Researcher: The target is an HTH asnC-type domain-containing protein from Pseudomonadota.

Target sequence: MKRDEIELDEADRRLLGAVQKDASVSQAELADLAAVSPSQVSRRLARLKEFGVLRGIVGVLEPKLAGLTCSAIIRVRLRDHAAANVRAFRDLVERMDEVTLCVMTTGETDYLIKVVARDLPHFQEIVQSKLLRCAAIAHMESSIILEHLKDTTALPLGDT

Starting minibinder: SEVSATLRVPPSLSEEDQKIVVNVMQALLDAYRDGEDIDAVFEEALKKYSEEVAEILREDVGEFAEQVKETQNQ

Structure prediction before any mutation:
Amino acid sequence: MKRDEIELDEADRRLLGAVQKDASVSQAELADLAAVSPSQVSRRLARLKEFGVLRGIVGVLEPKLAGLTCSAIIRVRLRDHAAANVRAFRDLVERMDEVTLCVMTTGETDYLIKVVARDLPHFQEIVQSKLLRCAAIAHMESSIILEHLKDTTALPLGDT
Amino acid sequence: SEVSATLRVPPSLSEEDQKIVVNVMQALLDAYRDGEDIDAVFEEALKKYSEEVAEILREDVGEFAEQVKETQNQ
């Protein structure tokens, strides 16, 4: 049975707003921010996790300090959109830990992917050994990211 | 200004020449990050190799070098 959509009230938005920026915020501080009791904080967060709007809590890493000095955006066009080609491409990117984002877009490009690598030689090796061997791909254009001007997971929730 | 640079490594090049192209591109990225003169680094790379390889670098890396330089000057 499909649940109806949950509506976020003001307290929910304040809790999510705080947690999405820093999940280590204390329960007491969360209670103050949302103007609810500490028991309500726990109950609300459990419900938001169960519903799925709070998908999880993860650590966010600085790629360069983790030894991943090269990031790139690759624009991909498939030979055609036959189910076999779409599946082949999707299966490839699902297996590639180096791909941190894959989205289907409107326009001339079918997919946009983000790839991280140790350095440019490693990036080229990934492209040659995995992407260029994918028969479903008709065209690729790689753009090396020189600077990340904004890179956030935070969503605008209207909580301020 | 541009915050990315297009990577193009021709598959028709020998494996050795492809590695040279990629290594020169990496040196240009290192120069960008260190605030060094992109033109000086590229010219040094051109002098390091035979004229045949230097022409490959001009053709296949020259646009990349200009994009990196333009971004650095922003």

Modeller: Every structure and effect here is predicted, with no binding measurements involved.

Researcher: The first variant is A5H/Y32K. Binder A5, in the strand, makes a backbone hydrogen bond with target I144. Y32, in helix 1, rests against target L146 and E147 and hydrogen-bonds to the latter.

Modeller: The pair scores below the starting design, which stays as the reference, the best design so far. No reliable binding pose emerges. Crowding at the strand or loss of the tyrosine's contacts could be responsible.

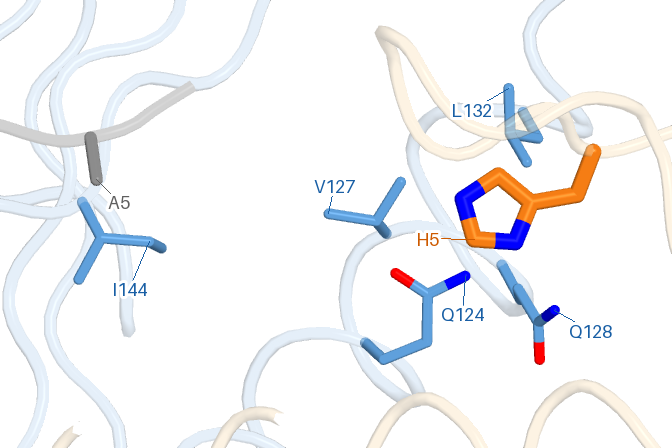
A5H overlaid on the earlier pose, with the old side chain gray, the new one orange, and target residues including Q124 and I144 blue. In every panel, a dashed line is a polar contact in that particular model; a bond that most other predictions lack is treated as absent in the text.

Researcher: What about V22D? This helix 1 valine sits against target L120, P121 and Q124.

Modeller: Predicted affinity decreases, and the binder's placement becomes uncertain. A charged aspartate is probably costly to bury against this largely nonpolar patch of target helix.

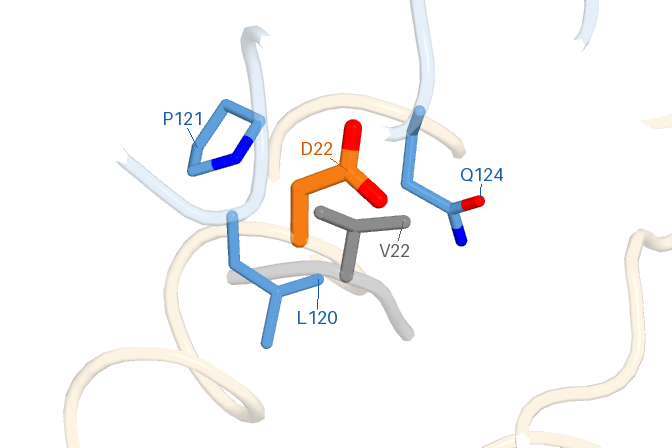
V22D beside target L120, P121 and Q124.

Researcher: L7F changes a loop leucine that touches target L120, F123, S142 and I144, with a backbone hydrogen bond to S142.

Modeller: It is computed to be favorable and becomes the reference. F7 keeps those contacts and adds target Q124, while binder M25 loses its packing against L120. The larger ring plausibly fills this hydrophobic pocket more fully.

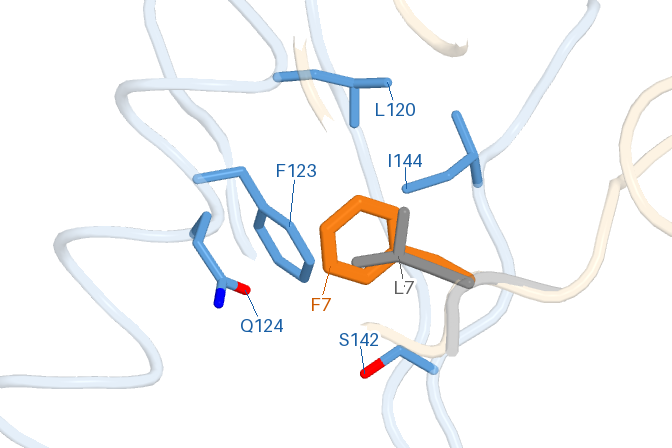
L7F among target L120, F123, Q124, S142 and I144.

Researcher: And T71Y, where the helix 3 threonine meets target L146?

Modeller: It scores about level with the reference and is not kept. Tyrosine touches the same leucine, so the extra bulk apparently finds nothing more to grip.

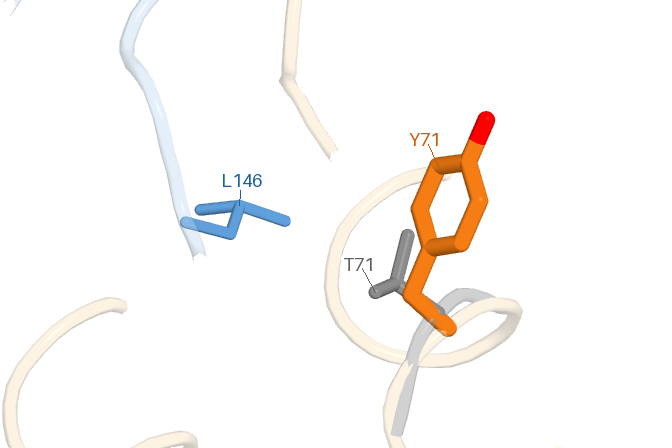
T71Y next to target L146.

Researcher: Also in helix 3, binder F64 leans on target I144. What does F64S do?

Modeller: It is predicted to diminish binding. Serine makes no lasting target contact, and binder F7 stops packing against Q124 and S142, although M25 regains L120. The ring at 64 may both cover I144 and help position F7.

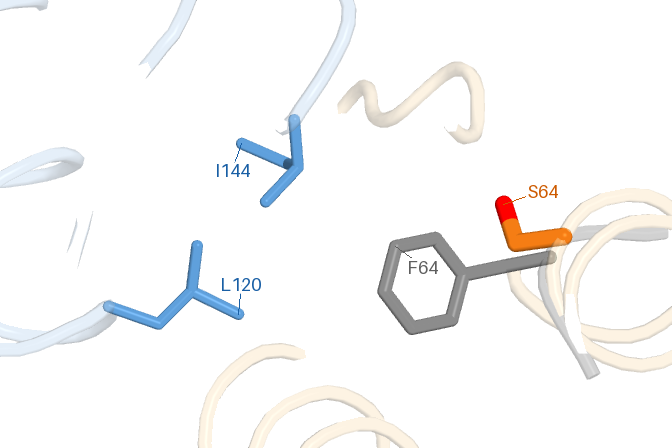
F64S with target L120 and I144.

Researcher: How does A5H fare alone? In the reference, alanine pairs with the backbone of target I144 and touches L146.

Modeller: It is computed to be unfavorable. Histidine contacts target E141 instead, and binder V3 loses its backbone bond to L146 and its contact with L149. The larger side chain seems to displace the strand.

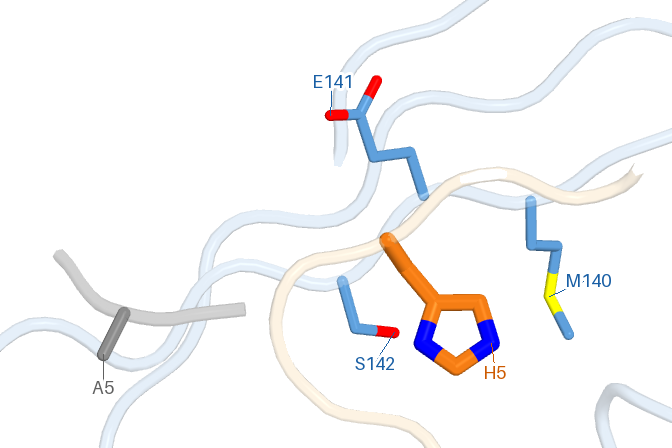
A5H near target M140, E141 and S142, with the old binder overlaid on the new pose.

Researcher: S4T alters the neighboring strand residue, which touches target S143.

Modeller: Predicted affinity increases, and S4T joins L7F in the reference. Threonine reaches target I144 and I145 as well as S143. Its extra methyl group likely improves packing, and its branched shape suits a strand.

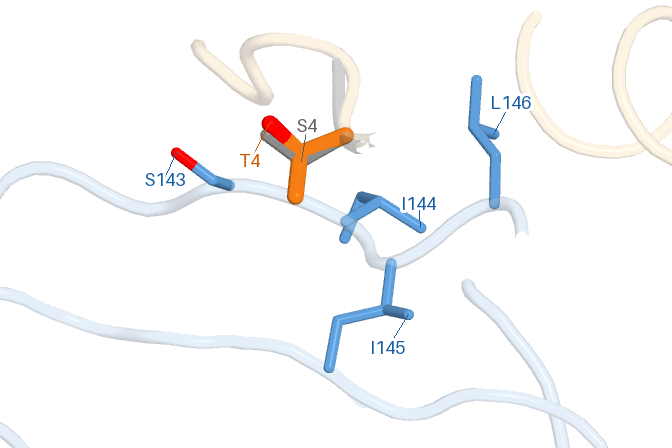
S4T alongside target S143, I144, I145 and L146.

Researcher: What of E2Y? That strand glutamate lies against target I73 and I145.

Modeller: Predicted affinity is essentially unchanged, so E2 stays. Tyrosine keeps both contacts and adds target H148, without evident benefit.

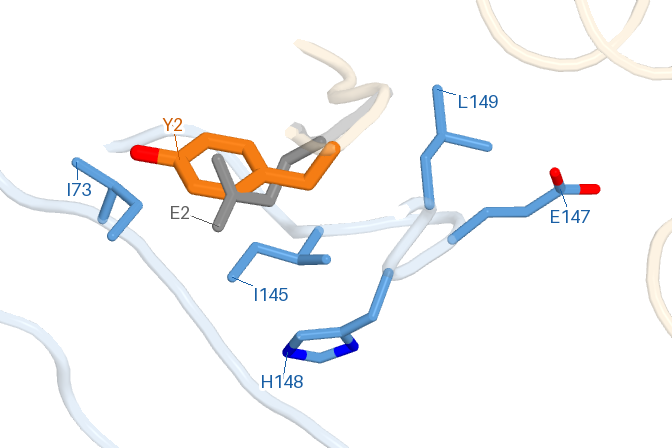
E2Y near target I73, I145 and H148.

Researcher: E2Y/F7S combines that substitution with a change to the ring touching target L120, F123, Q124, S142 and I144.

Modeller: This variant scores below the reference. S7 retains only the backbone bond to S142 and contact with I144. Y2 again reaches H148, binder S1 gains a backbone bond to target K150, and binder M25 meets L120. Since E2Y alone is neutral, the emptied pocket is the likely cause.

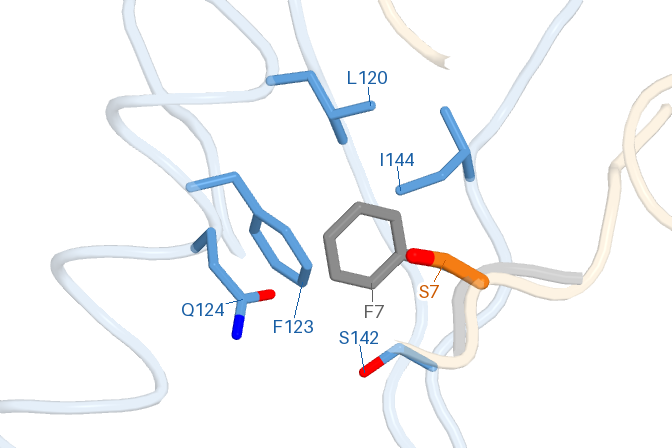
F7S among target L120, F123, Q124, S142 and I144.

Researcher: R33E reverses a charge in helix 1, where arginine only grazes target T69.

Modeller: It is computed to be roughly neutral and is not carried forward. Glutamate forms a salt bridge with target K64, but the cost of drawing those charges away from water may cancel the gain.

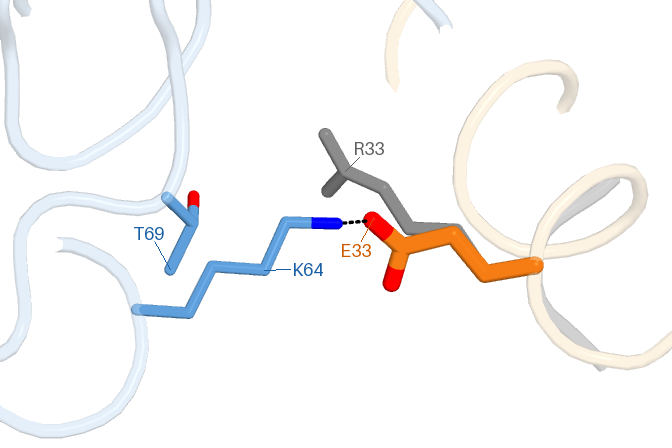
R33E with target K64 and T69.

Researcher: Q18N shortens a helix 1 side chain that hydrogen-bonds to target Q124 and Q128.

Modeller: Predicted affinity decreases. Asparagine bonds only to Q124, probably lacking the reach for Q128. Binder V9 also loses Q124, and V3 trades its backbone bond to E147 for packing. New contacts from binder M25 to L120 and L29 to I144 apparently do not compensate.

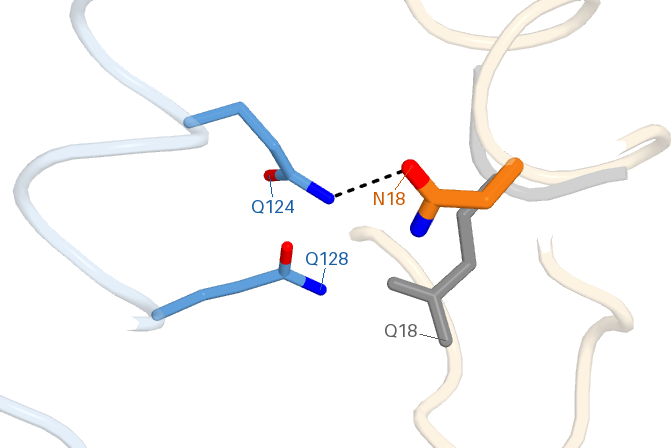
Q18N beside target Q124 and Q128.

Researcher: In the same helix, M25 just brushes target L120. What happens with M25I?

Modeller: It scores far below the reference, with no dependable pose. That faint contact cannot explain so large a drop. Isoleucine branches close to the backbone, which might disturb the helix or the binder's own packing.

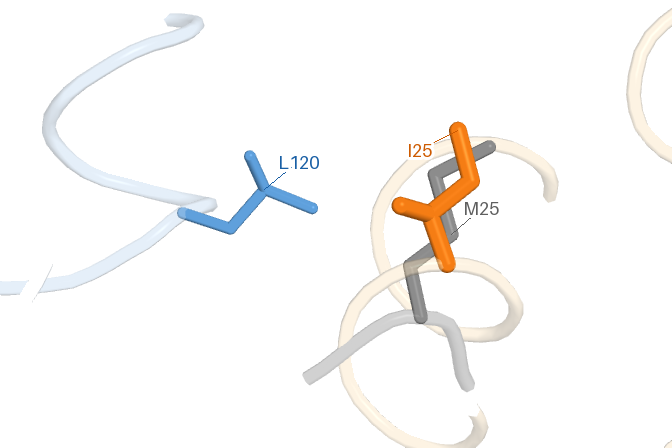
M25I next to target L120.

Researcher: A5Q returns to the strand alanine that bonds to target I144 and touches L146.

Modeller: It is computed to be strongly unfavorable. Glutamine keeps both interactions, while binder V68 loses L146 and L29 gains I144, so the contacts explain little. Together with A5H, it suggests there is room only for a small residue.

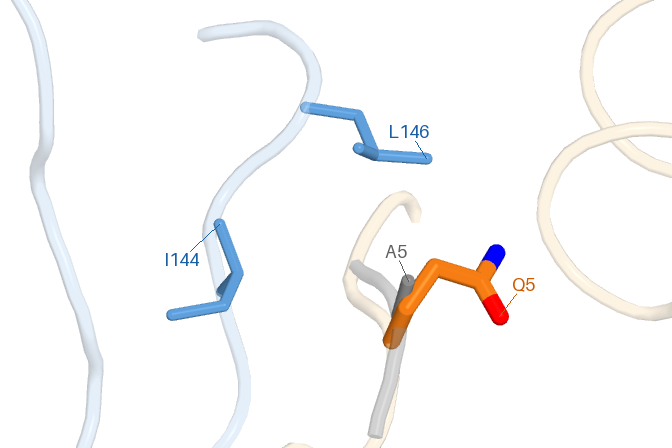
A5Q with target I144 and L146.

Researcher: And Q26L? This helix 1 glutamine rests on target L120 and hydrogen-bonds to its backbone.

Modeller: Predicted affinity decreases sharply, and the binder cannot be placed with confidence. Leucine's side chain cannot make that hydrogen bond, which may anchor the helix.

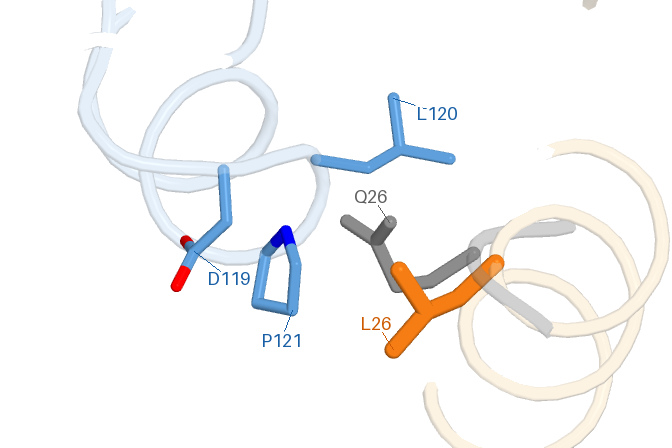
Q26L near target D119, L120 and P121.

Researcher: P11Q/M25Y changes a loop proline with no stable target contact, along with the methionine that skims target L120.

Modeller: The pair is predicted to boost binding, and both enter the reference. Q11 reaches target L132, Y25 still only skims L120, and binder V3 gains packing against E147. The new loop contact may help, or tyrosine may support the binder's fold, but their effects cannot be separated.

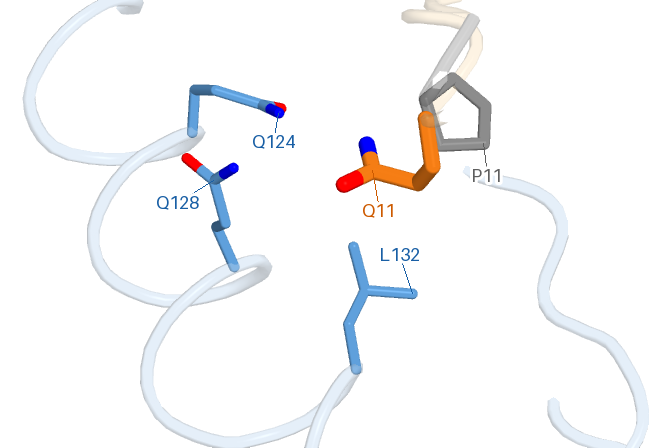
P11Q with target Q124, Q128 and L132.

Researcher: F7N/F64L replaces two binder rings. F7 now contacts target L120, F123, S142 and I144, and F64 also meets I144.

Modeller: It scores far below the reference and yields no trustworthy pose. A polar asparagine in the hydrophobic pocket is a plausible cause, echoing F7S, though F64L may contribute.

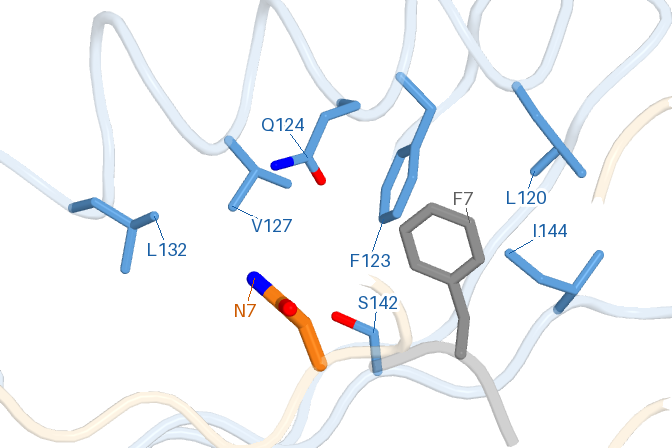
F7N overlaid on the earlier pose, near target L120, F123, S142 and I144.

Researcher: What about V3Y? This strand valine makes backbone bonds to target L146 and E147 and packs against both, plus L149.

Modeller: It scores about the same, so valine stays. Tyrosine keeps the L146 bond and touches E147 and L149, while binder S1 loses its bond to L149 and E2 its contact with I145. This end of the strand seems to tolerate some rearrangement.

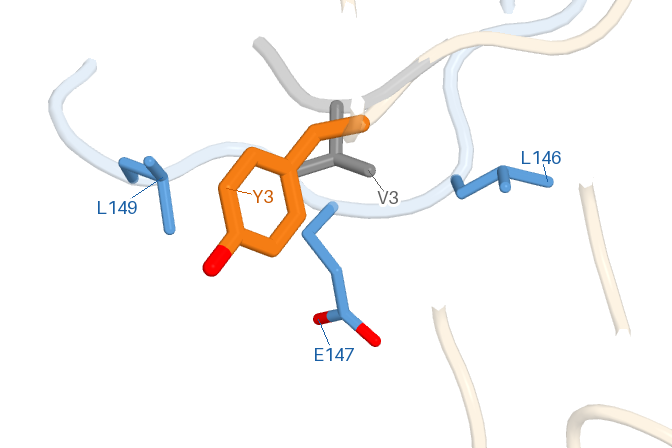
V3Y alongside target L146, E147 and L149.

Researcher: F7R puts arginine in place of the ring lying among target L120, F123, S142 and I144.

Modeller: It is predicted to diminish binding greatly, leaving no well-defined pose. The pocket probably cannot accommodate a long, charged side chain.

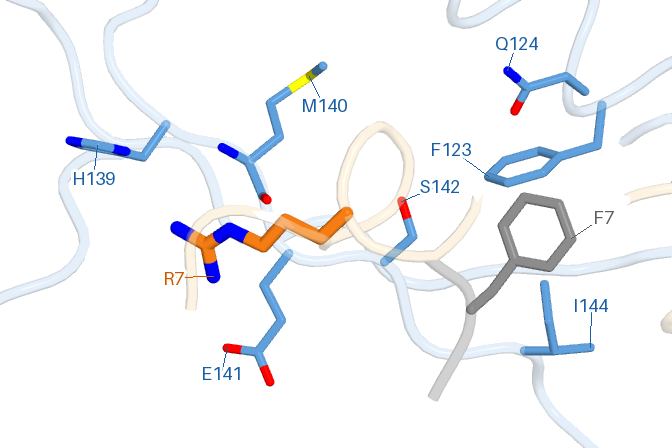
F7R overlaid on the earlier pose, near target F123, E141, S142 and I144.

Researcher: Which design is best overall?

Modeller: The one carrying S4T/L7F/P11Q/M25Y, which scores far above the start and has a confidently predicted interface.

Its sequence: SEVTATFRVPQSLSEEDQKIVVNVYQALLDAYRDGEDIDAVFEEALKKYSEEVAEILREDVGEFAEQVKETQNQ

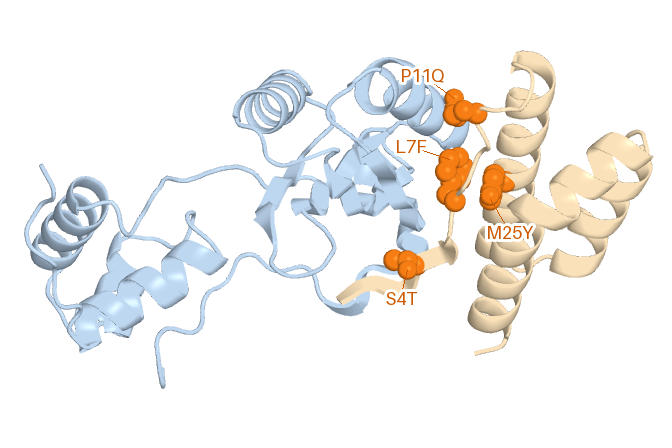
The final complex, with the target pale blue, the binder pale orange, and side chains that differ from the start as orange spheres.

Researcher: What does this target want from a binder?

Modeller: The predictions favor a binder strand paired with the target backbone from S142 to L149, with threonine over serine at position 4 and a small alanine at 5. They favor phenylalanine at 7, in the pocket lined by target L120, F123 and I144, supported by nonpolar binder residues V22 against the target helix and F64 against I144. Glutamines at 18 and 26 supply hydrogen bonds to target Q128 and the L120 backbone. Binder Q11 and Y25 are favored as a pair, and Y32 contacts target L146 and E147, though its own contribution is unresolved.

They disfavor polar or charged residues at binder position 7, bulk at 5, a shorter amide at 18, aspartate at 22, isoleucine at 25, leucine at 26 and serine at 64. Tyrosine at 2, 3 or 71, or a salt bridge from 33, leaves predicted affinity about the same.